The target is a DUF4252 domain-containing protein, and the sequence shown may be one domain of it.

Target sequence: MKRIATIFFCFFVLSSFAQKENFKTFYQSNKDRAEVSLNIPSFFANMFISDEDTDEFGVFLKKSKNYKIMVFNNNMASVQKDFKKFARRNNLKTLVRVKDGKERVTVYFRKTKDRIKEIIVNVHDKSDEMVLLGIKTNLTMDELSAMVEASTKNGSVAVN

Starting binder, a 90-residue helical minibinder: SSEAFDAFLERGGRLVLVELARIEDDPEAEEFAEEAAEFIEDVADYFYRRTGDRELADRFLDAAERYVRELRSEGVRRRFLDLIERLRAQ

Computed backbone of the complex, before any changes:
């Protein structure tokens, strides 16, 4: 009786933990809705980075482990609604929100214990493409803050 | 341009397989093989969806197969050959 109850409890706990979704789950479930869906191994990170950008942006990208890029040309309002549900359901924190005319950029992060495990960039233009960029990482909050500050100093990102 | 992006993706497919062959005996090879397989699948899917006539995707997969056949591990080689055949059947 107690051994059976212990087994069920452990299975229930594992099931509850497994229900928390990372961006990989959203990516796999929604890749057929995207014009472009690409998982880019960290091996390629340096191939996408200009040598001229290595001080601030390059350091940020080199600490990244994996990139999942999605570009949507159709049903963008529906995809955005589904992504916002995903963000709420999984308790993603908002790091930055920026409005620049029609374009809206929201940067989310997932923190597990003392580490930032994911950064998700949501770029949405009402009449243009929607872009999602999921970055798998393992940063401290201090490291993330330093990277954001370096980006802002260079004039690449406006932080509110 | 679209042509430059397509050329990059085709080169990327070869590069991940060359790297896999280089590190094939290393402890990290299995995790890298998973990343390489996902990349190849995503590129093939992109080319199929963009062209609609399979030509670009099949060319990409044919090139990838040549590199897969150079892998030393029979298990890894079979895994990637099976992946390529599955992608061709789409």

The target's site spans helices and strands. It includes a hydrophobic patch (L38, P41, F43, F44, M47), polar residues (Y27, N39, N66), an acidic D32 and several lysines. All structures here are predicted, and every binding outcome is computed from them rather than measured.

Each candidate mutates the parent sequence, meaning the best binder so far, and is compared with it. Mutation positions always refer to the binder.

## Candidate 1

What does D to N at position 42 do?

Prediction: The candidate is expected to be a weaker binder and is set aside. In the parent sequence, D42 on helix 2 forms a salt bridge with target K31, hydrogen-bonds to target Y27 and the N39 backbone, and rests against target L38. Asparagine has a similar shape but no charge, so it probably cannot sustain this network. The mutant cannot be placed reliably on the target.

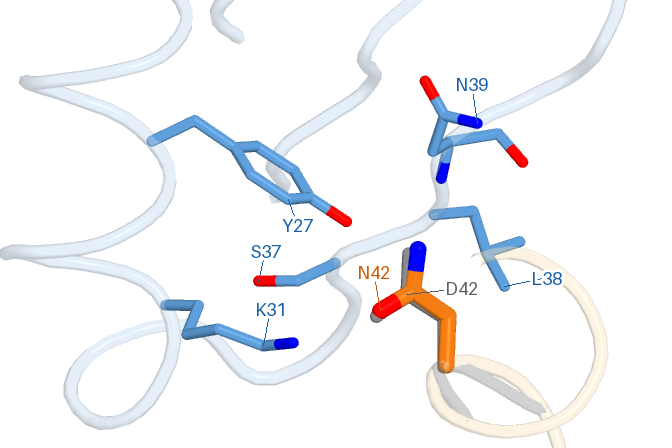
D to N at 42, overlaid on the parent's pose near target Y27, K31 and N39, with the old side chain gray, the new orange and target residues blue. Dashes in these pictures mark polar contacts in a single prediction; the text follows the consensus of the predictions, so the two can differ.

## Candidate 2

How does F to D at position 32 fare?

Prediction: It outperforms in silico and becomes the parent sequence. The phenylalanine, on helix 2, lies against target F43. Aspartate keeps that contact and adds a salt bridge to target K65, suggesting that charge serves better than a ring at this edge of the patch.

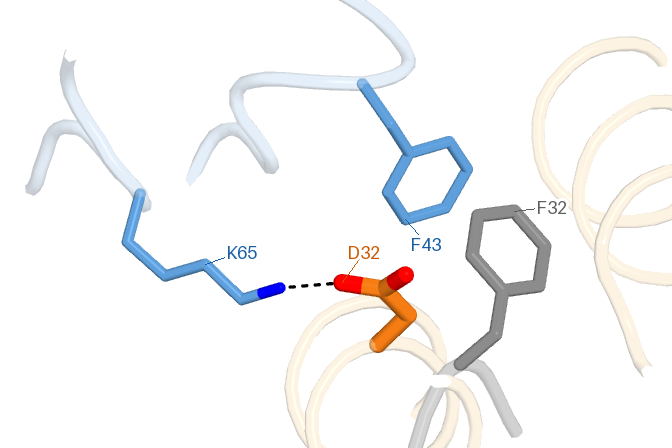
F to D at 32, with target F43 and K65.

## Candidate 3

What follows from G to S at position 12?

Prediction: The mutation is predicted to be advantageous and is kept. Glycine on helix 1 only grazes target F44, whereas serine sits against it, and binder L20 now meets target F43. The small side chain may fill a gap and steady the helix.

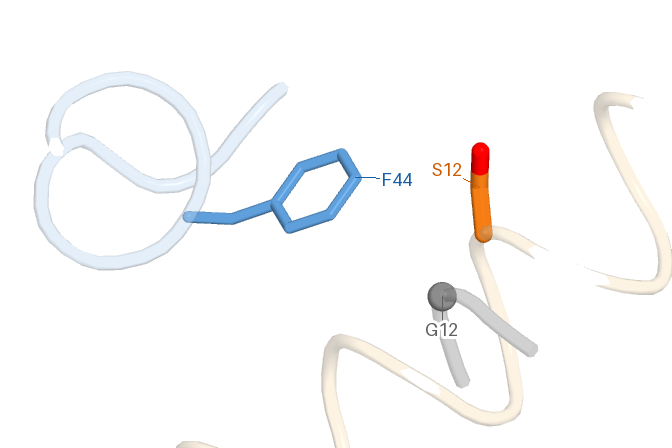
G to S at 12, with target F44.

## Candidate 4

What happens with R to D at position 49?

Prediction: The candidate is far inferior by the score and is dropped. R49, on helix 2, only brushes target K31, yet the mutant has no dependable binding pose. One possible cause is repulsion between the new aspartate and nearby target D32.

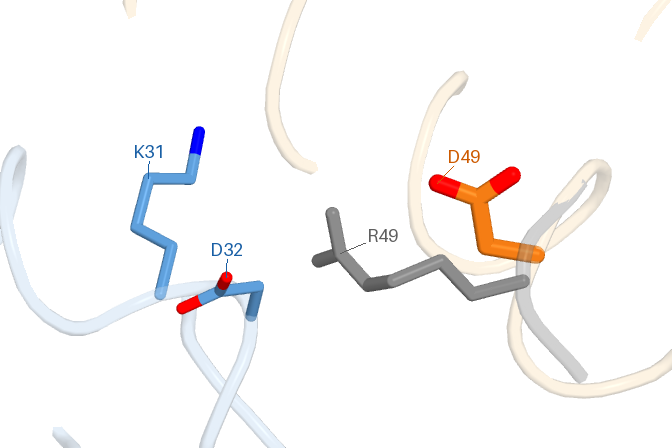
R to D at 49, with target K31 and D32.

## Candidate 5

How does D to N at position 42 behave in the current parent sequence?

Prediction: It underperforms badly in silico and is discarded. D42 still links target Y27, K31 and the N39 backbone, and asparagine again leaves the complex uncertain. The gains elsewhere apparently cannot make up for this carboxylate.

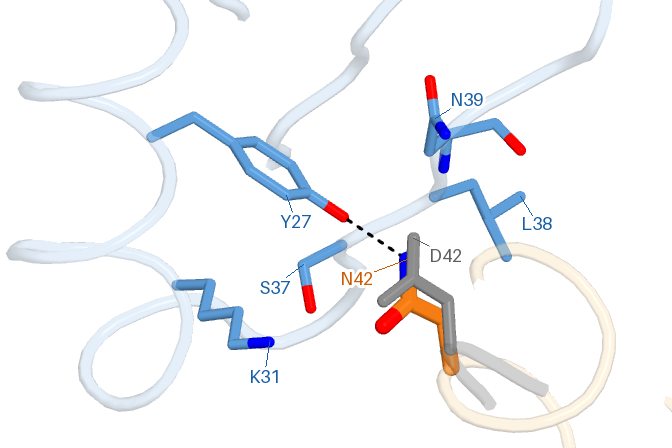
D to N at 42, with target Y27, K31 and N39.

## Candidate 6

What comes of pairing E to D at position 38 with D to H at position 45?

Prediction: A weaker binder is expected, so the parent sequence stays. On helix 2, the shorter D38 still touches target N39 but loses the salt bridge to target K68. H45 trades a salt bridge with target K31 for a hydrogen bond to target D32. Binder R49 gains a hydrogen bond to that residue's backbone, while binder L20 leaves target F43. The lost charge pairs plausibly outweigh the gains, though neither mutation is tested alone.

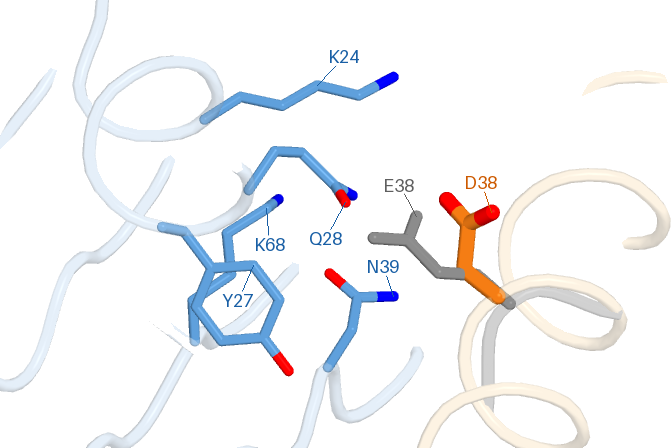
E to D at 38, with target K24, N39 and K68.

## Candidate 7

What is the effect of F to L at position 39?

Prediction: The mutation is predicted to be very damaging and is not kept. F39, on helix 2, lies against target P41, while the leucine mutant yields no trustworthy pose. Leucine is also hydrophobic, so its branched shape may be the difficulty.

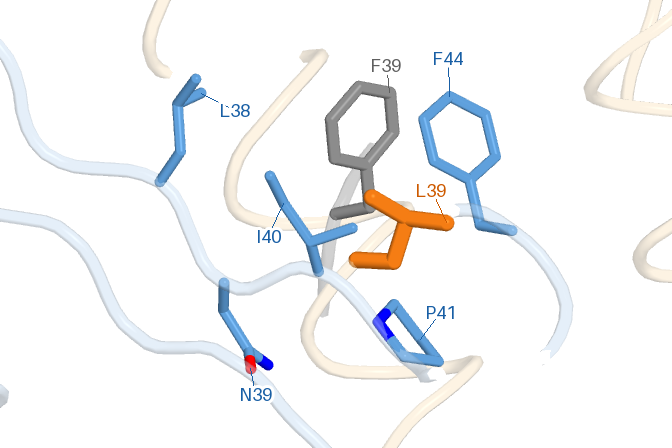
F to L at 39, with target N39, P41 and F44.

## Candidate 8

How do F to L at position 5 and E to R at position 38 fare together?

Prediction: The pair is far inferior by the score and is dropped. F5, on helix 1, has only marginal contact with target L38, while binder E38 touches target N39 and pairs with target K68. The mutant's placement is unresolved. Arginine facing lysine could be repulsive, but the mutation at 5 may also contribute.

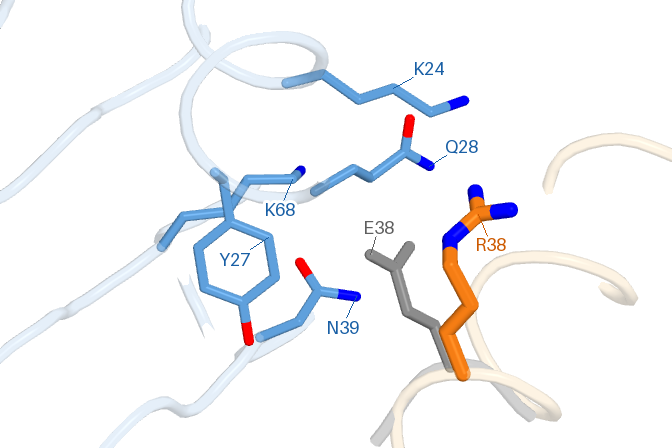
E to R at 38, with target K24, N39 and K68.

## Candidate 9

What about L to M at position 15 with V to A at position 16?

Prediction: This is expected to be a much weaker binder, and the parent sequence stands. On helix 1, L15 skims target F44, and V16 nestles against target F43 and F44. No reliable complex emerges for the mutant. Alanine may leave a cavity beside those rings, although the two effects cannot be separated.

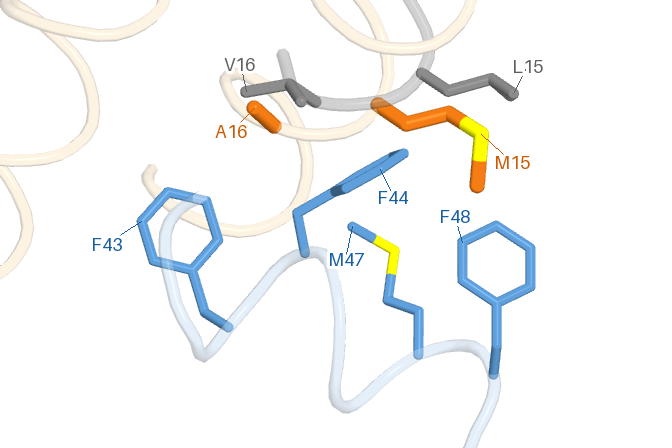
L to M at 15 and V to A at 16, with target F43, F44 and M47.

## Candidate 10

What does V to I at position 76 bring?

Prediction: The candidate is superior by the score and becomes the parent sequence. Neither side chain, on helix 4, makes lasting contact with the target, though binder F39 now touches target N39. Direct contacts do not explain the gain, which might come from packing within the binder.

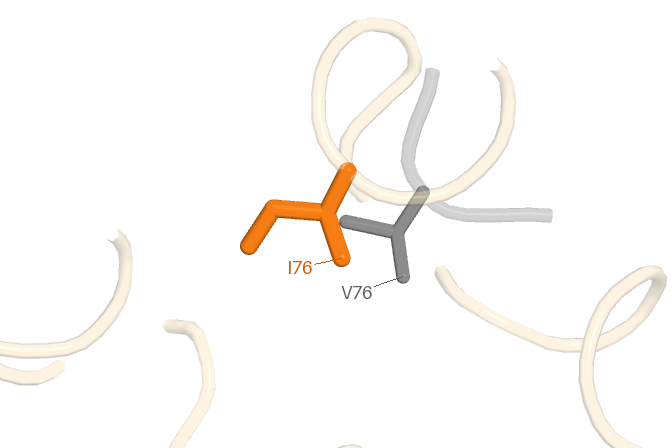
V to I at 76, with no target residue close enough to draw.

## Candidate 11

What results from R to Y at position 49 with Y to E at position 67?

Prediction: The pair outperforms in silico, and both mutations carry forward. R49 by now forms a salt bridge with target D32 and a hydrogen bond to the target A34 backbone. Tyrosine keeps neither, but binder R50 steps in to hydrogen-bond to the backbones of both residues. Position 67, on helix 3, has no consistent target contact before or after. The handover to R50 may help, but neither mutation can be credited alone.

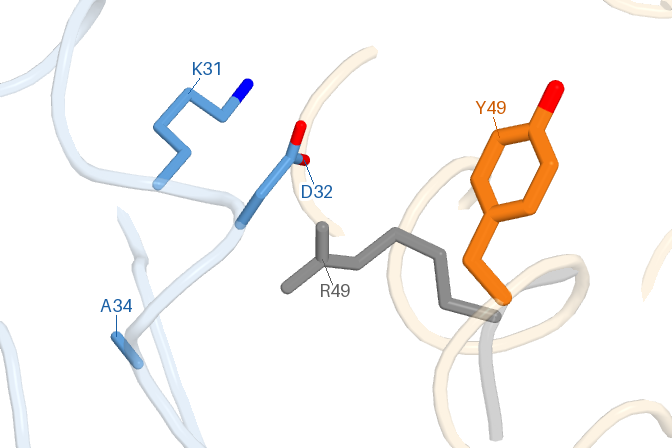
R to Y at 49, with target K31, D32 and A34.

## Candidate 12

How does E to I at position 35 compare?

Prediction: It underperforms in silico and is set aside. E35, on helix 2, hydrogen-bonds to target N39 and N66. Isoleucine touches target P41, K65 and N66 but loses those bonds. Binder E38 gains a hydrogen bond to target N39, apparently too little compensation.

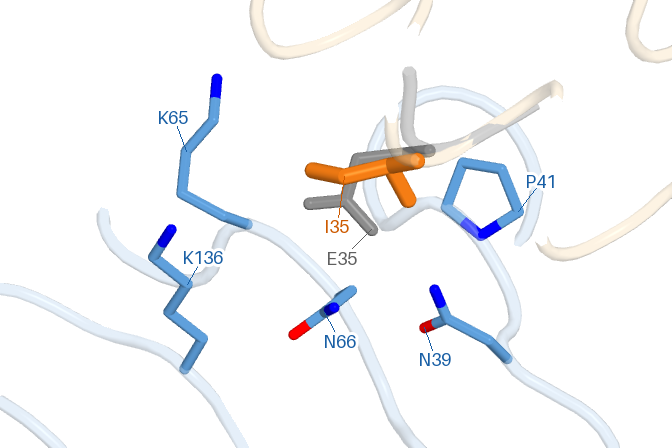
E to I at 35, with target N39, P41, K65 and N66.

## Candidate 13

What does F to H at position 39 change?

Prediction: The mutation is predicted to be tolerated, with no clear gain, so F39 stays. Phenylalanine touches target N39 and P41. Histidine keeps the P41 contact, meets target L38 and hydrogen-bonds to the target N39 backbone. Its flat ring may fit the same space.

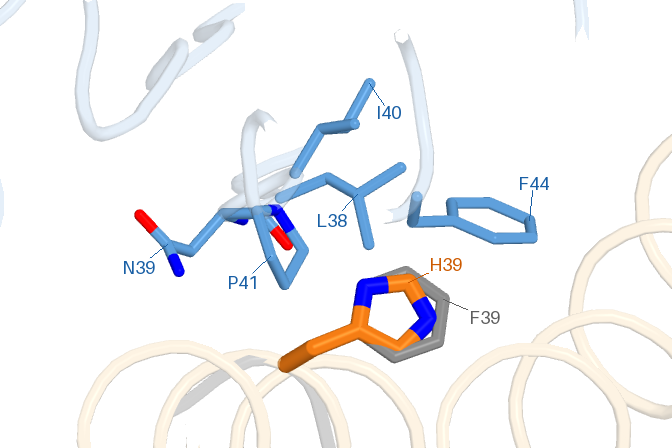
F to H at 39, with target L38, N39 and P41.

## Candidate 14

What happens with E to Y at position 19?

Prediction: The candidate is inferior by the score and is not adopted. Both side chains, on helix 1, lie against target F43 and M47, so the contacts leave the decline unexplained.

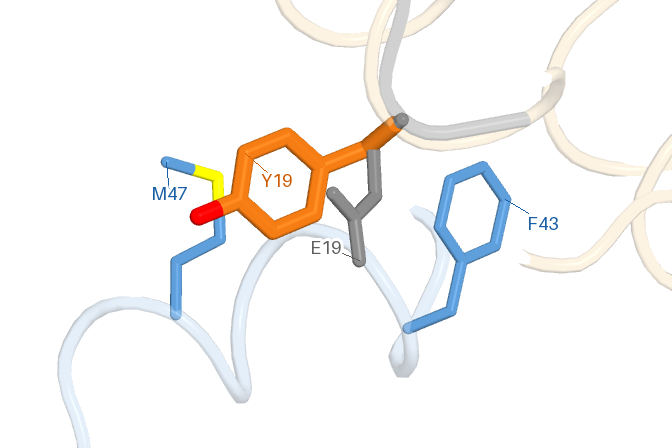
E to Y at 19, with target F43 and M47.

## Candidate 15

How does V to M at position 16 fare?

Prediction: It performs about equally in silico, and V16 stays. Methionine keeps valine's contacts with target F43 and F44 and also reaches target P41. Valine seems to provide enough bulk already.

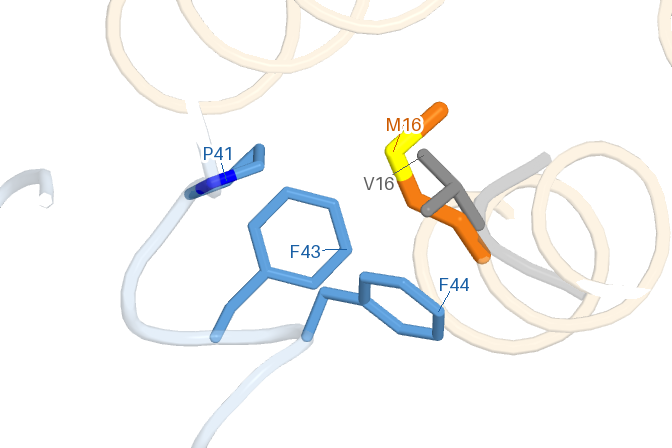
V to M at 16, with target P41, F43 and F44.

## Candidate 16

What follows from F to M at position 39?

Prediction: Similar binding is expected, and the parent sequence is retained. Methionine preserves the contacts with target N39 and P41 and adds target F44, while binder V16 gains target P41. An unbranched, flexible chain may adapt here where leucine cannot.

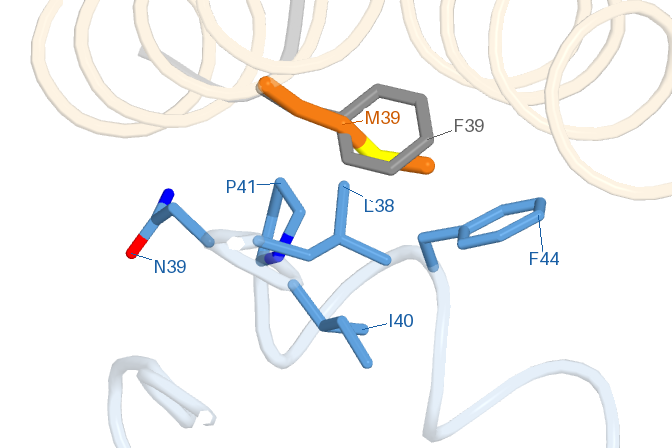
F to M at 39, with target N39, P41 and F44.

## What the target wants

The best design is candidate 11, which carries S12, D32, Y49, E67 and I76. It is predicted to bind far better than the starting binder, with a confidently modelled interface.

Final sequence: SSEAFDAFLERSGRLVLVELARIEDDPEAEEDAEEAAEFIEDVADYFYYRTGDRELADRFLDAAEREVRELRSEGIRRRFLDLIERLRAQ

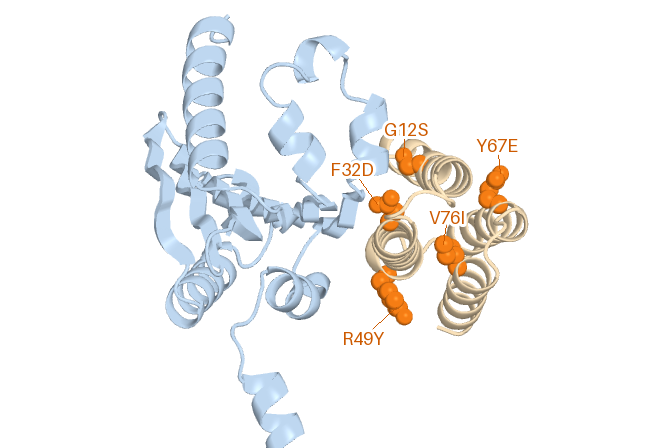
The final complex, with the target pale blue, the binder pale orange and side chains that differ from the start as orange spheres.

The predictions favor a binder that covers the hydrophobic patch and meets the surrounding lysines with acids. On helix 1, binder S12, V16, E19, L20 and I23 cover target F43, F44 and M47 between them. Serine is preferred to glycine at 12, valine or methionine suits 16, and glutamate is preferred to tyrosine at 19. On helix 2, position 39 accepts phenylalanine, histidine or methionine against target P41.

The polar side of the interface favors aspartate at binder position 42, for target Y27, K31 and N39, and glutamate at 35, for target N39 and N66. Binder E38 pairs with target K24 and K68, binder D45 with target K31, and binder R50 bonds to the target backbone at D32 and A34. Aspartate is favored over phenylalanine at 32, although in the final model binder E28 and E31 supply the salt bridges to target K65.

The predictions argue against asparagine at 42, leucine at 39, aspartate at 49 and isoleucine at 35. On evidence from paired mutations only, they also discourage shortening or reversing the acid at 38, removing the acid at 45 and shrinking the side chain at 16.